User: The target sequence is: MAMFKLISGRFLPSYSILQLTRTMTSFTSRISPNERTSLINNAFEAKRGSYSPYSKFPVGAALLTADGTIIKGANIENASYGGTICAERTAIVKAVSEGNRSFVGLAVVTDVASAISPCGMCRQVIREFCALDMPVLLIPGDYPKQPDGEWDSKPGMTEGGVRETTLGDLLPDSFGPEHLDLPRK
The starting minibinder is: DEEDFRRMRTASYEFMDILKKYEDQLKEVDDDDDEGKEKIDEHFEESAEKWVKKNDDILKKFLQ

This is the structural model for those sequences.
């Protein structure tokens, strides 16, 4: 842990840098219950902006910044299918181009009555800007679901039928920007 | 409470950014450039002290 070695034993008035680093890390990937609700609601609102005439599969995404701002995105399809931009990517490129770099949560919703995971390309784009432990909320189109003993017994399922996962679980052992900084021989 | 949480979370990202900039600057200075390293250390300490001063009230709430 290179940063740990560089800052070990350093002090500021009233605080150890090591203690600050450990404490601050515990806050970087946490969202409040109100922020969870806001992410869900904004993901549904974002879905209304979908341009999906080819798939007829509208997707909404909501991205939460550290300061509580939410950026919405929806899938924007193209007649040349390779030109399609997913809802998650729409939200991220908008947020980043507007200067946001600190993301603490992502919510995604479709019309399907189950939680649908991001496509592989979107997972890699999310990986570029978002921490591996960032919560990702996968929202069923019929949210909120009532418990029925079936969906609510599945791993990762939370209130309303929302699957809560992390980017790291969605894209295990992934390549990221830090790998380009590793020493080369 | 929720505002305090958001302030701590924002402060956390600011602090991690200060650390990342410090690490990046150190990677670009020659190992034998003691004056350059000293300037980088001074900049980090100045940035960190400003950050602590800005956030002292919420740091006291959560670190005590």
Where do they meet?

Model: The target is a cytidine deaminase from Basidiomycota. The binder's two helices cover a largely hydrophobic N-terminal stretch that includes target Leu20, Met24 and Phe27, and the first also reaches target Glu35, Ala66 and Val104. All structures and outcomes here are model predictions, so experiments might show something different.

User: What does Tyr22Arg do in the binder's first helix?

Model: Predicted affinity holds steady. A hydrogen bond to target Arg10 gives way to contact with target Met3. The starting design remains the current lead.

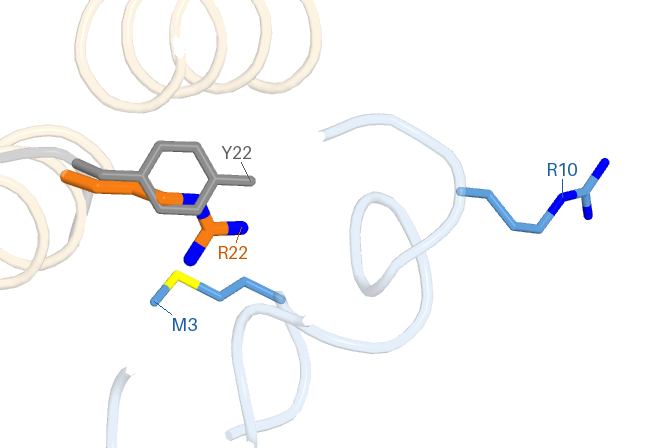
Tyr22Arg near target Met3 and Arg10, with the old side chain gray, the new one orange and target residues blue. In every panel, a dashed line is a polar contact in that particular model; a bond that most other predictions lack is treated as absent in the text.

User: And Asp56Ile, in the second helix?

Model: It ranks about the same. The binder shifts and loses this side chain's hydrogen bond to target Tyr15, though the backbone of binder Leu63 gains one, perhaps compensating.

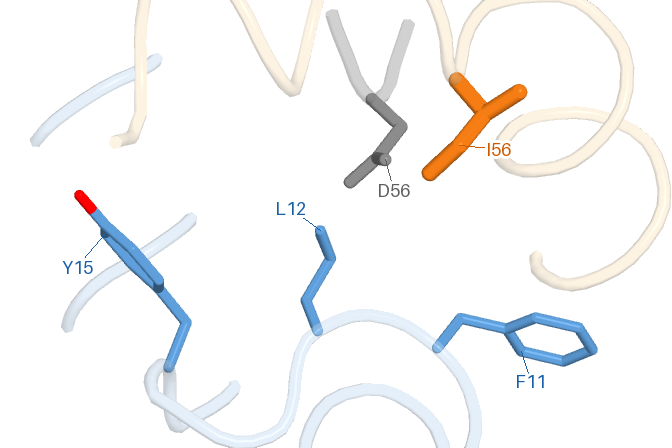
Asp56Ile with target Phe11, Leu12 and Tyr15.

User: What about Glu23Trp?

Model: The ranking hardly moves. The large ring touches target Ala2 and Met3 as well as Leu6, but neighboring binder leucines lose contacts there.

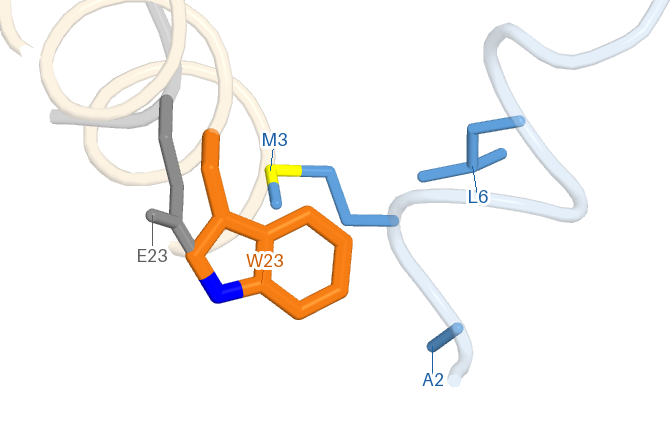
Glu23Trp with target Ala2, Met3 and Leu6.

User: How does Glu45Gln fare?

Model: Predicted binding is essentially unchanged. A salt bridge from the second helix to target Arg10 is exchanged for a hydrogen bond to the backbone of target Phe11.

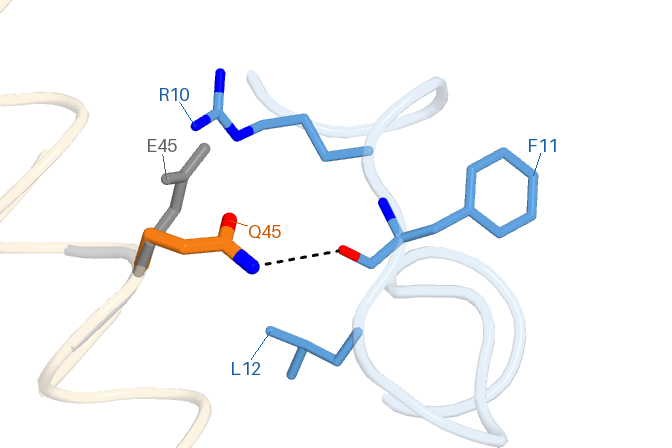
Glu45Gln with target Arg10, Phe11 and Leu12.

User: And Glu23Gln?

Model: This mutant also ranks level. Its neutral amide rests against target Met3, whereas glutamate meets target Leu6, suggesting the charge matters little.

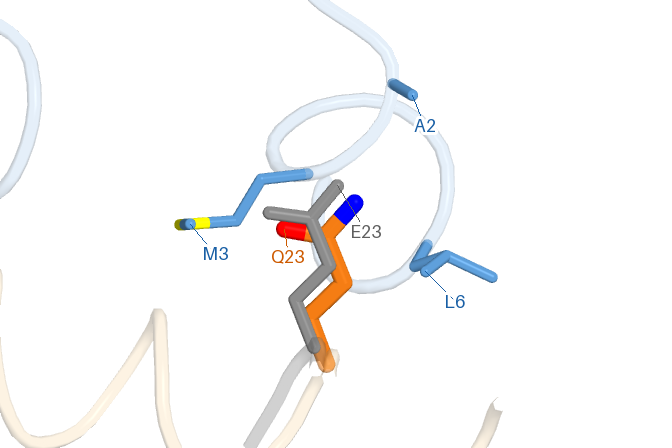
Glu23Gln with target Ala2, Met3 and Leu6.

User: What happens with Arg6His?

Model: The modelled interface is no better or worse. Arginine only grazes the target, while histidine hydrogen-bonds to target Glu35. Losing hydrogen bonds to the target backbone elsewhere may offset that.

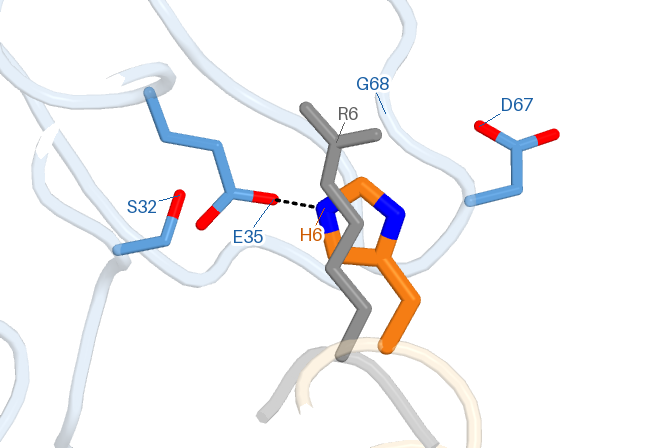
Arg6His with target Ser32, Glu35, Asp67 and Gly68.

User: What about Tyr13Phe?

Model: Predicted affinity rises, and this mutant becomes the current lead. The ring, on the first helix, stays among target Thr28, Ala66, Ser102 and Val104, giving up a hydrogen bond to the backbone of target Phe103. That bond may not repay the cost of taking a hydroxyl out of water.

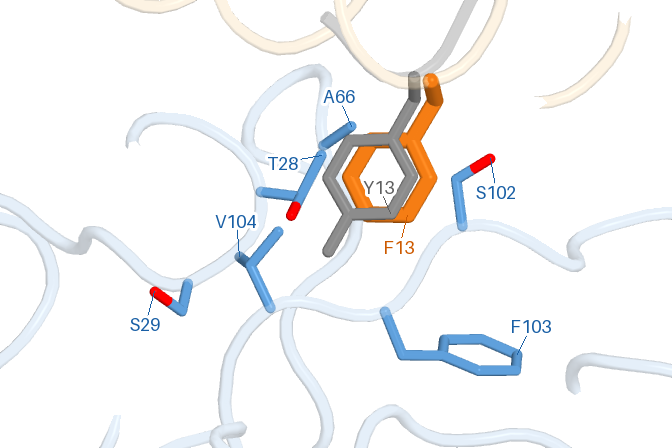
Tyr13Phe with target Thr28, Ala66, Ser102, Phe103 and Val104.

User: What does Glu49Asp do on that background?

Model: It leaves the ranking about where it is. Glutamate merely brushes target Leu12 and Pro13, so little is lost when the shorter aspartate makes no lasting contact.

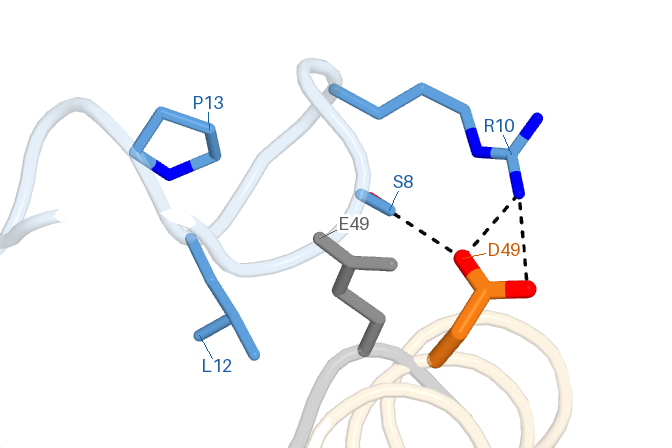
Glu49Asp with target Leu12 and Pro13.

User: And Phe5His?

Model: The modelled interface deteriorates. Phenylalanine lies against target Phe27, Arg30 and Ile31, of which histidine keeps only Phe27. The smaller, more polar ring probably covers this patch less well.

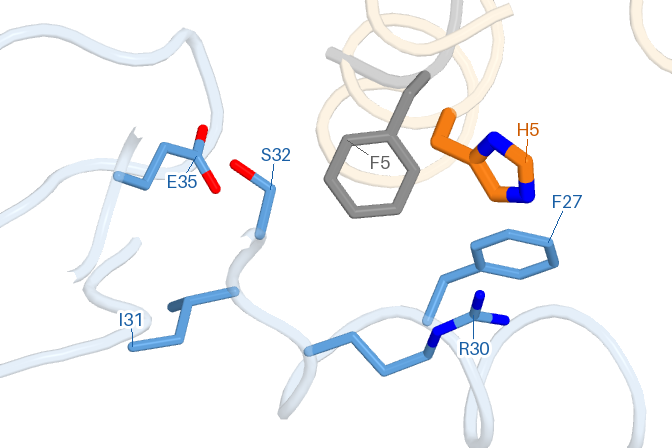
Phe5His with target Phe27, Arg30 and Ile31.

User: How does Phe15Tyr compare?

Model: It ranks alongside the current lead and is not kept. The ring retains target Leu20, Thr21 and Met24, adding hydrogen bonds to target Thr21 and the Ile17 backbone. These may only balance the cost of burying the hydroxyl.

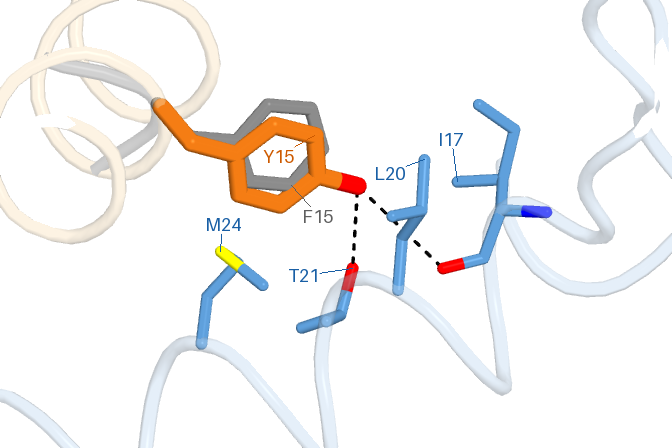
Phe15Tyr with target Ile17, Leu20, Thr21 and Met24.

User: What about Leu19Tyr?

Model: This mutant is predicted to bind more tightly and is carried forward. Leucine touches target Met3 and Thr21, whereas tyrosine meets target Ile17. The binder also repositions, bringing its Leu63 against target Met24, so the gain may reflect the overall fit as much as the larger ring.

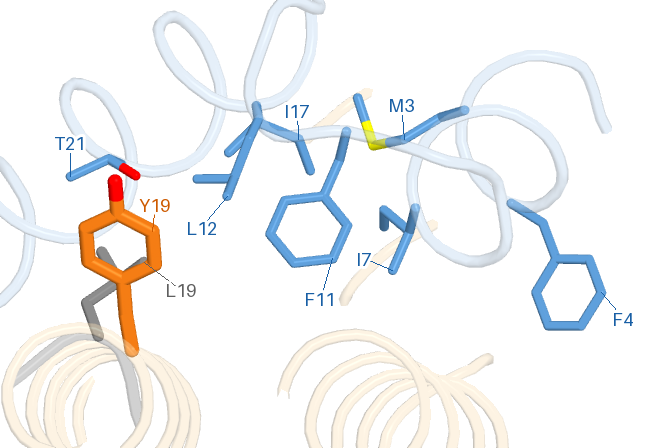
Leu19Tyr with target Met3, Ile17 and Thr21.

User: And Tyr19Gln at the same position?

Model: It ranks worse, so tyrosine stays. The binder moves again, and glutamine leaves target Ile17 to touch target Met3 and hydrogen-bond to Thr21. Leucine has those same partners, suggesting that the arrangement with a ring against target Ile17 fits better.

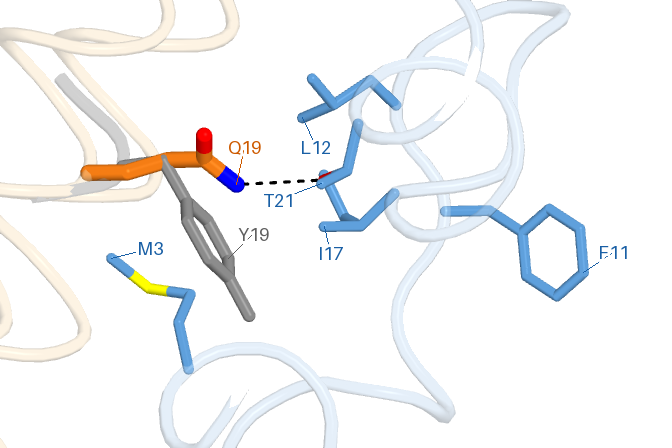
Tyr19Gln with target Met3, Ile17 and Thr21.

User: What does Met16Leu do?

Model: The modelled interface improves, and the replacement joins the current lead. Leucine, midway along the first helix, keeps target Thr21 and Met24 and adds Thr25. Its branched, less flexible side chain may sit more snugly against this target helix.

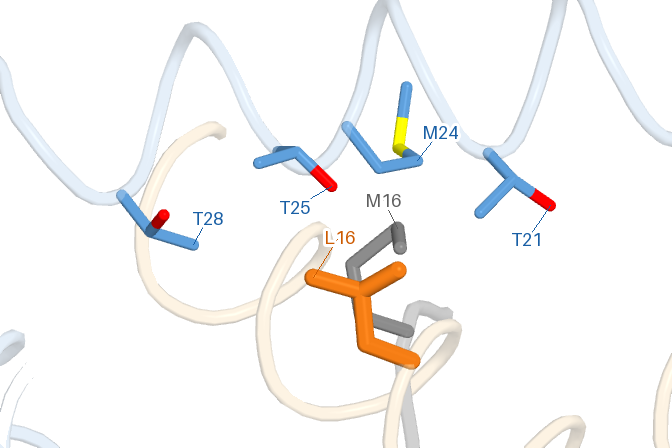
Met16Leu with target Thr21, Met24 and Thr25.

User: How does Glu45Gln fare on this background?

Model: Again, predicted affinity scarcely changes. Glutamate now rests against target Leu6 without a salt bridge, and glutamine simply loosens that contact.

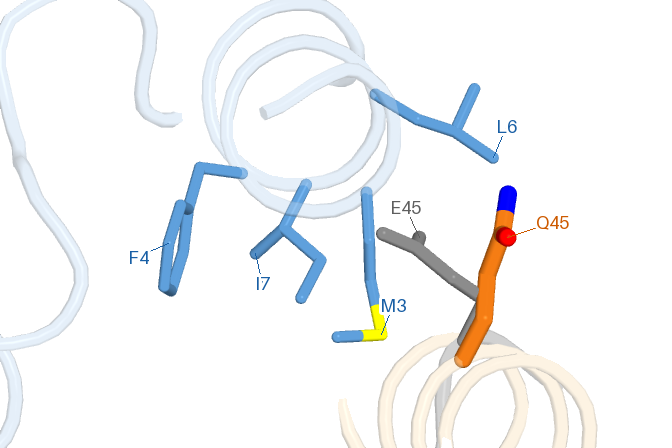
Glu45Gln with target Met3, Phe4, Leu6 and Ile7.

User: And Phe15His?

Model: Predicted affinity falls sharply. Phenylalanine sits among target Phe4, Leu20 and Met24, while histidine reaches target Ile7 and Met24. Binder Leu16 and Tyr19 lose contacts too. Since tyrosine is tolerated on an earlier background, this hydrophobic patch seems to need a larger, greasier ring than histidine's.

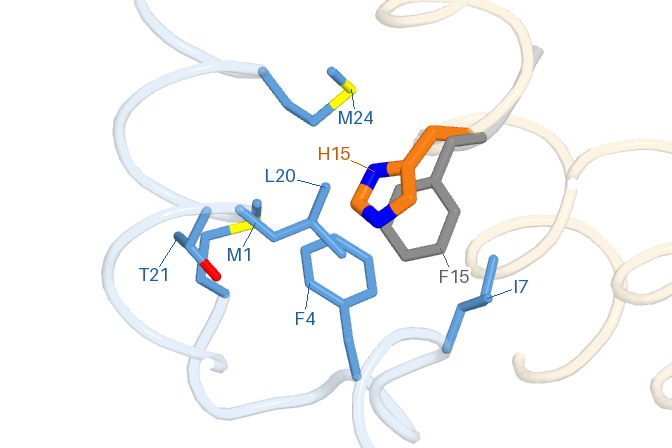
Phe15His with target Phe4, Ile7, Leu20 and Met24.

User: What about Asp41Asn?

Model: There is no appreciable change in rank. On this background, neither side chain makes a persistent contact with the target.

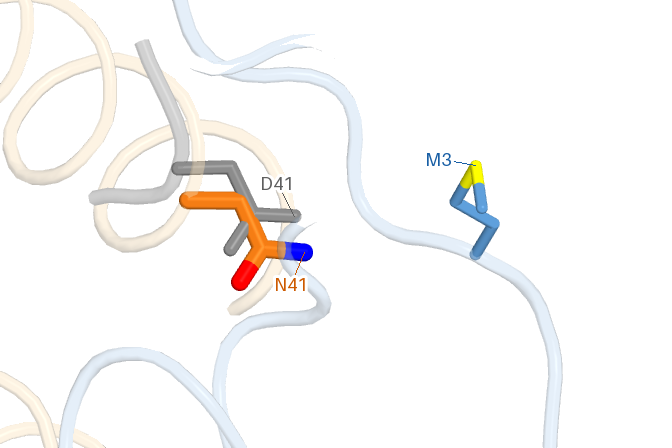
Asp41Asn with target Met3.

User: What happens with Ser12Asn?

Model: The mutant is predicted to bind far more weakly. Asparagine adds a hydrogen bond to the backbone of target Met24, but the binder shifts. Its Phe15 loses target Leu20, and its Leu16 loses target Thr21 and Met24. The extra bulk probably disrupts a close fit between the helices.

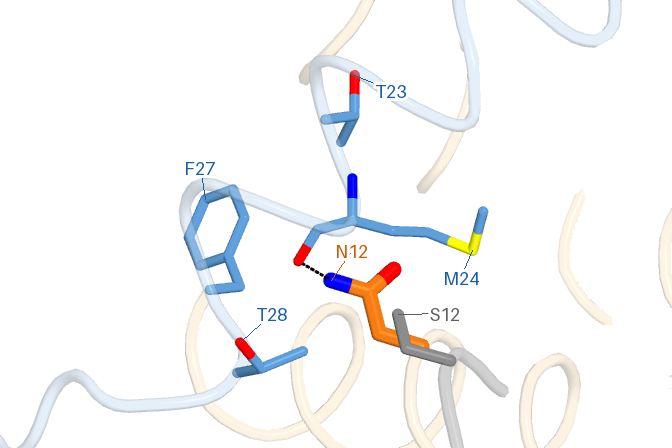
Ser12Asn with target Thr23, Met24, Phe27 and Thr28.

User: And Arg9Leu?

Model: It ranks far worse. Arginine forms a salt bridge with target Glu35, hydrogen-bonds to the backbones of target Arg30 and Ala66, and leans against target Val104. The mutant cannot be placed reliably, so its contacts are unknown, but leucine's inability to make those polar links is a likely cause.

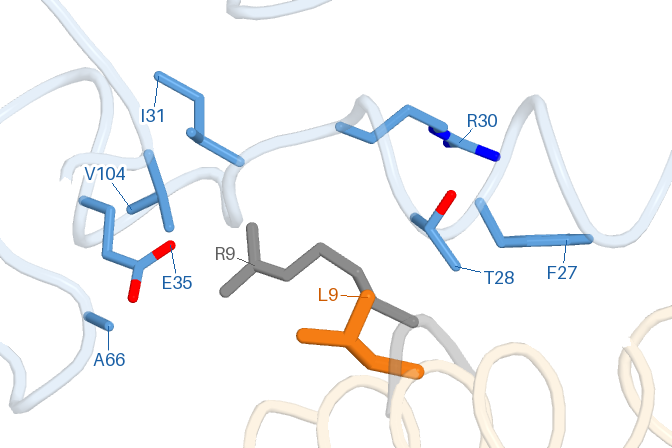
Arg9Leu with target Arg30, Glu35, Ala66 and Val104.

User: Which design ranks best overall?

Model: The one carrying Tyr13Phe + Leu19Tyr + Met16Leu, which ranks far better than the start and has a confidently predicted interface. Its sequence is: DEEDFRRMRTASFEFLDIYKKYEDQLKEVDDDDDEGKEKIDEHFEESAEKWVKKNDDILKKFLQ

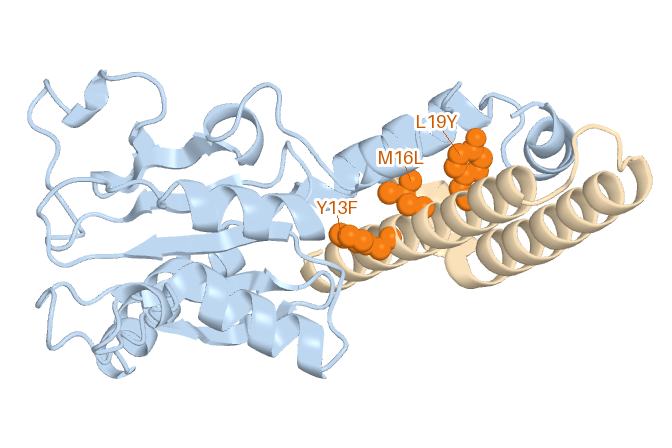
The final complex, with the target pale blue, the binder pale orange and the side chains from Tyr13Phe + Leu19Tyr + Met16Leu as orange spheres.

User: What does this target want from a binder?

Model: The predictions favor a first helix with a polar anchor beside a hydrophobic face. Binder Arg9 supplies the anchor, reaching target Glu35 and nearby backbone. Along the face, they favor phenylalanine at binder positions 5 and 13, phenylalanine or tyrosine at 15, leucine at 16 and tyrosine at 19, with a small serine at 12 against target Met24. The replacements tried at binder positions 6, 22, 23, 41, 45, 49 and 56 make little difference.

They disfavor histidine at binder positions 5 and 15, leucine at 9, asparagine at 12 and glutamine at 19. In particular, they argue against gaining a hydrogen bond at the expense of the hydrophobic fit around it.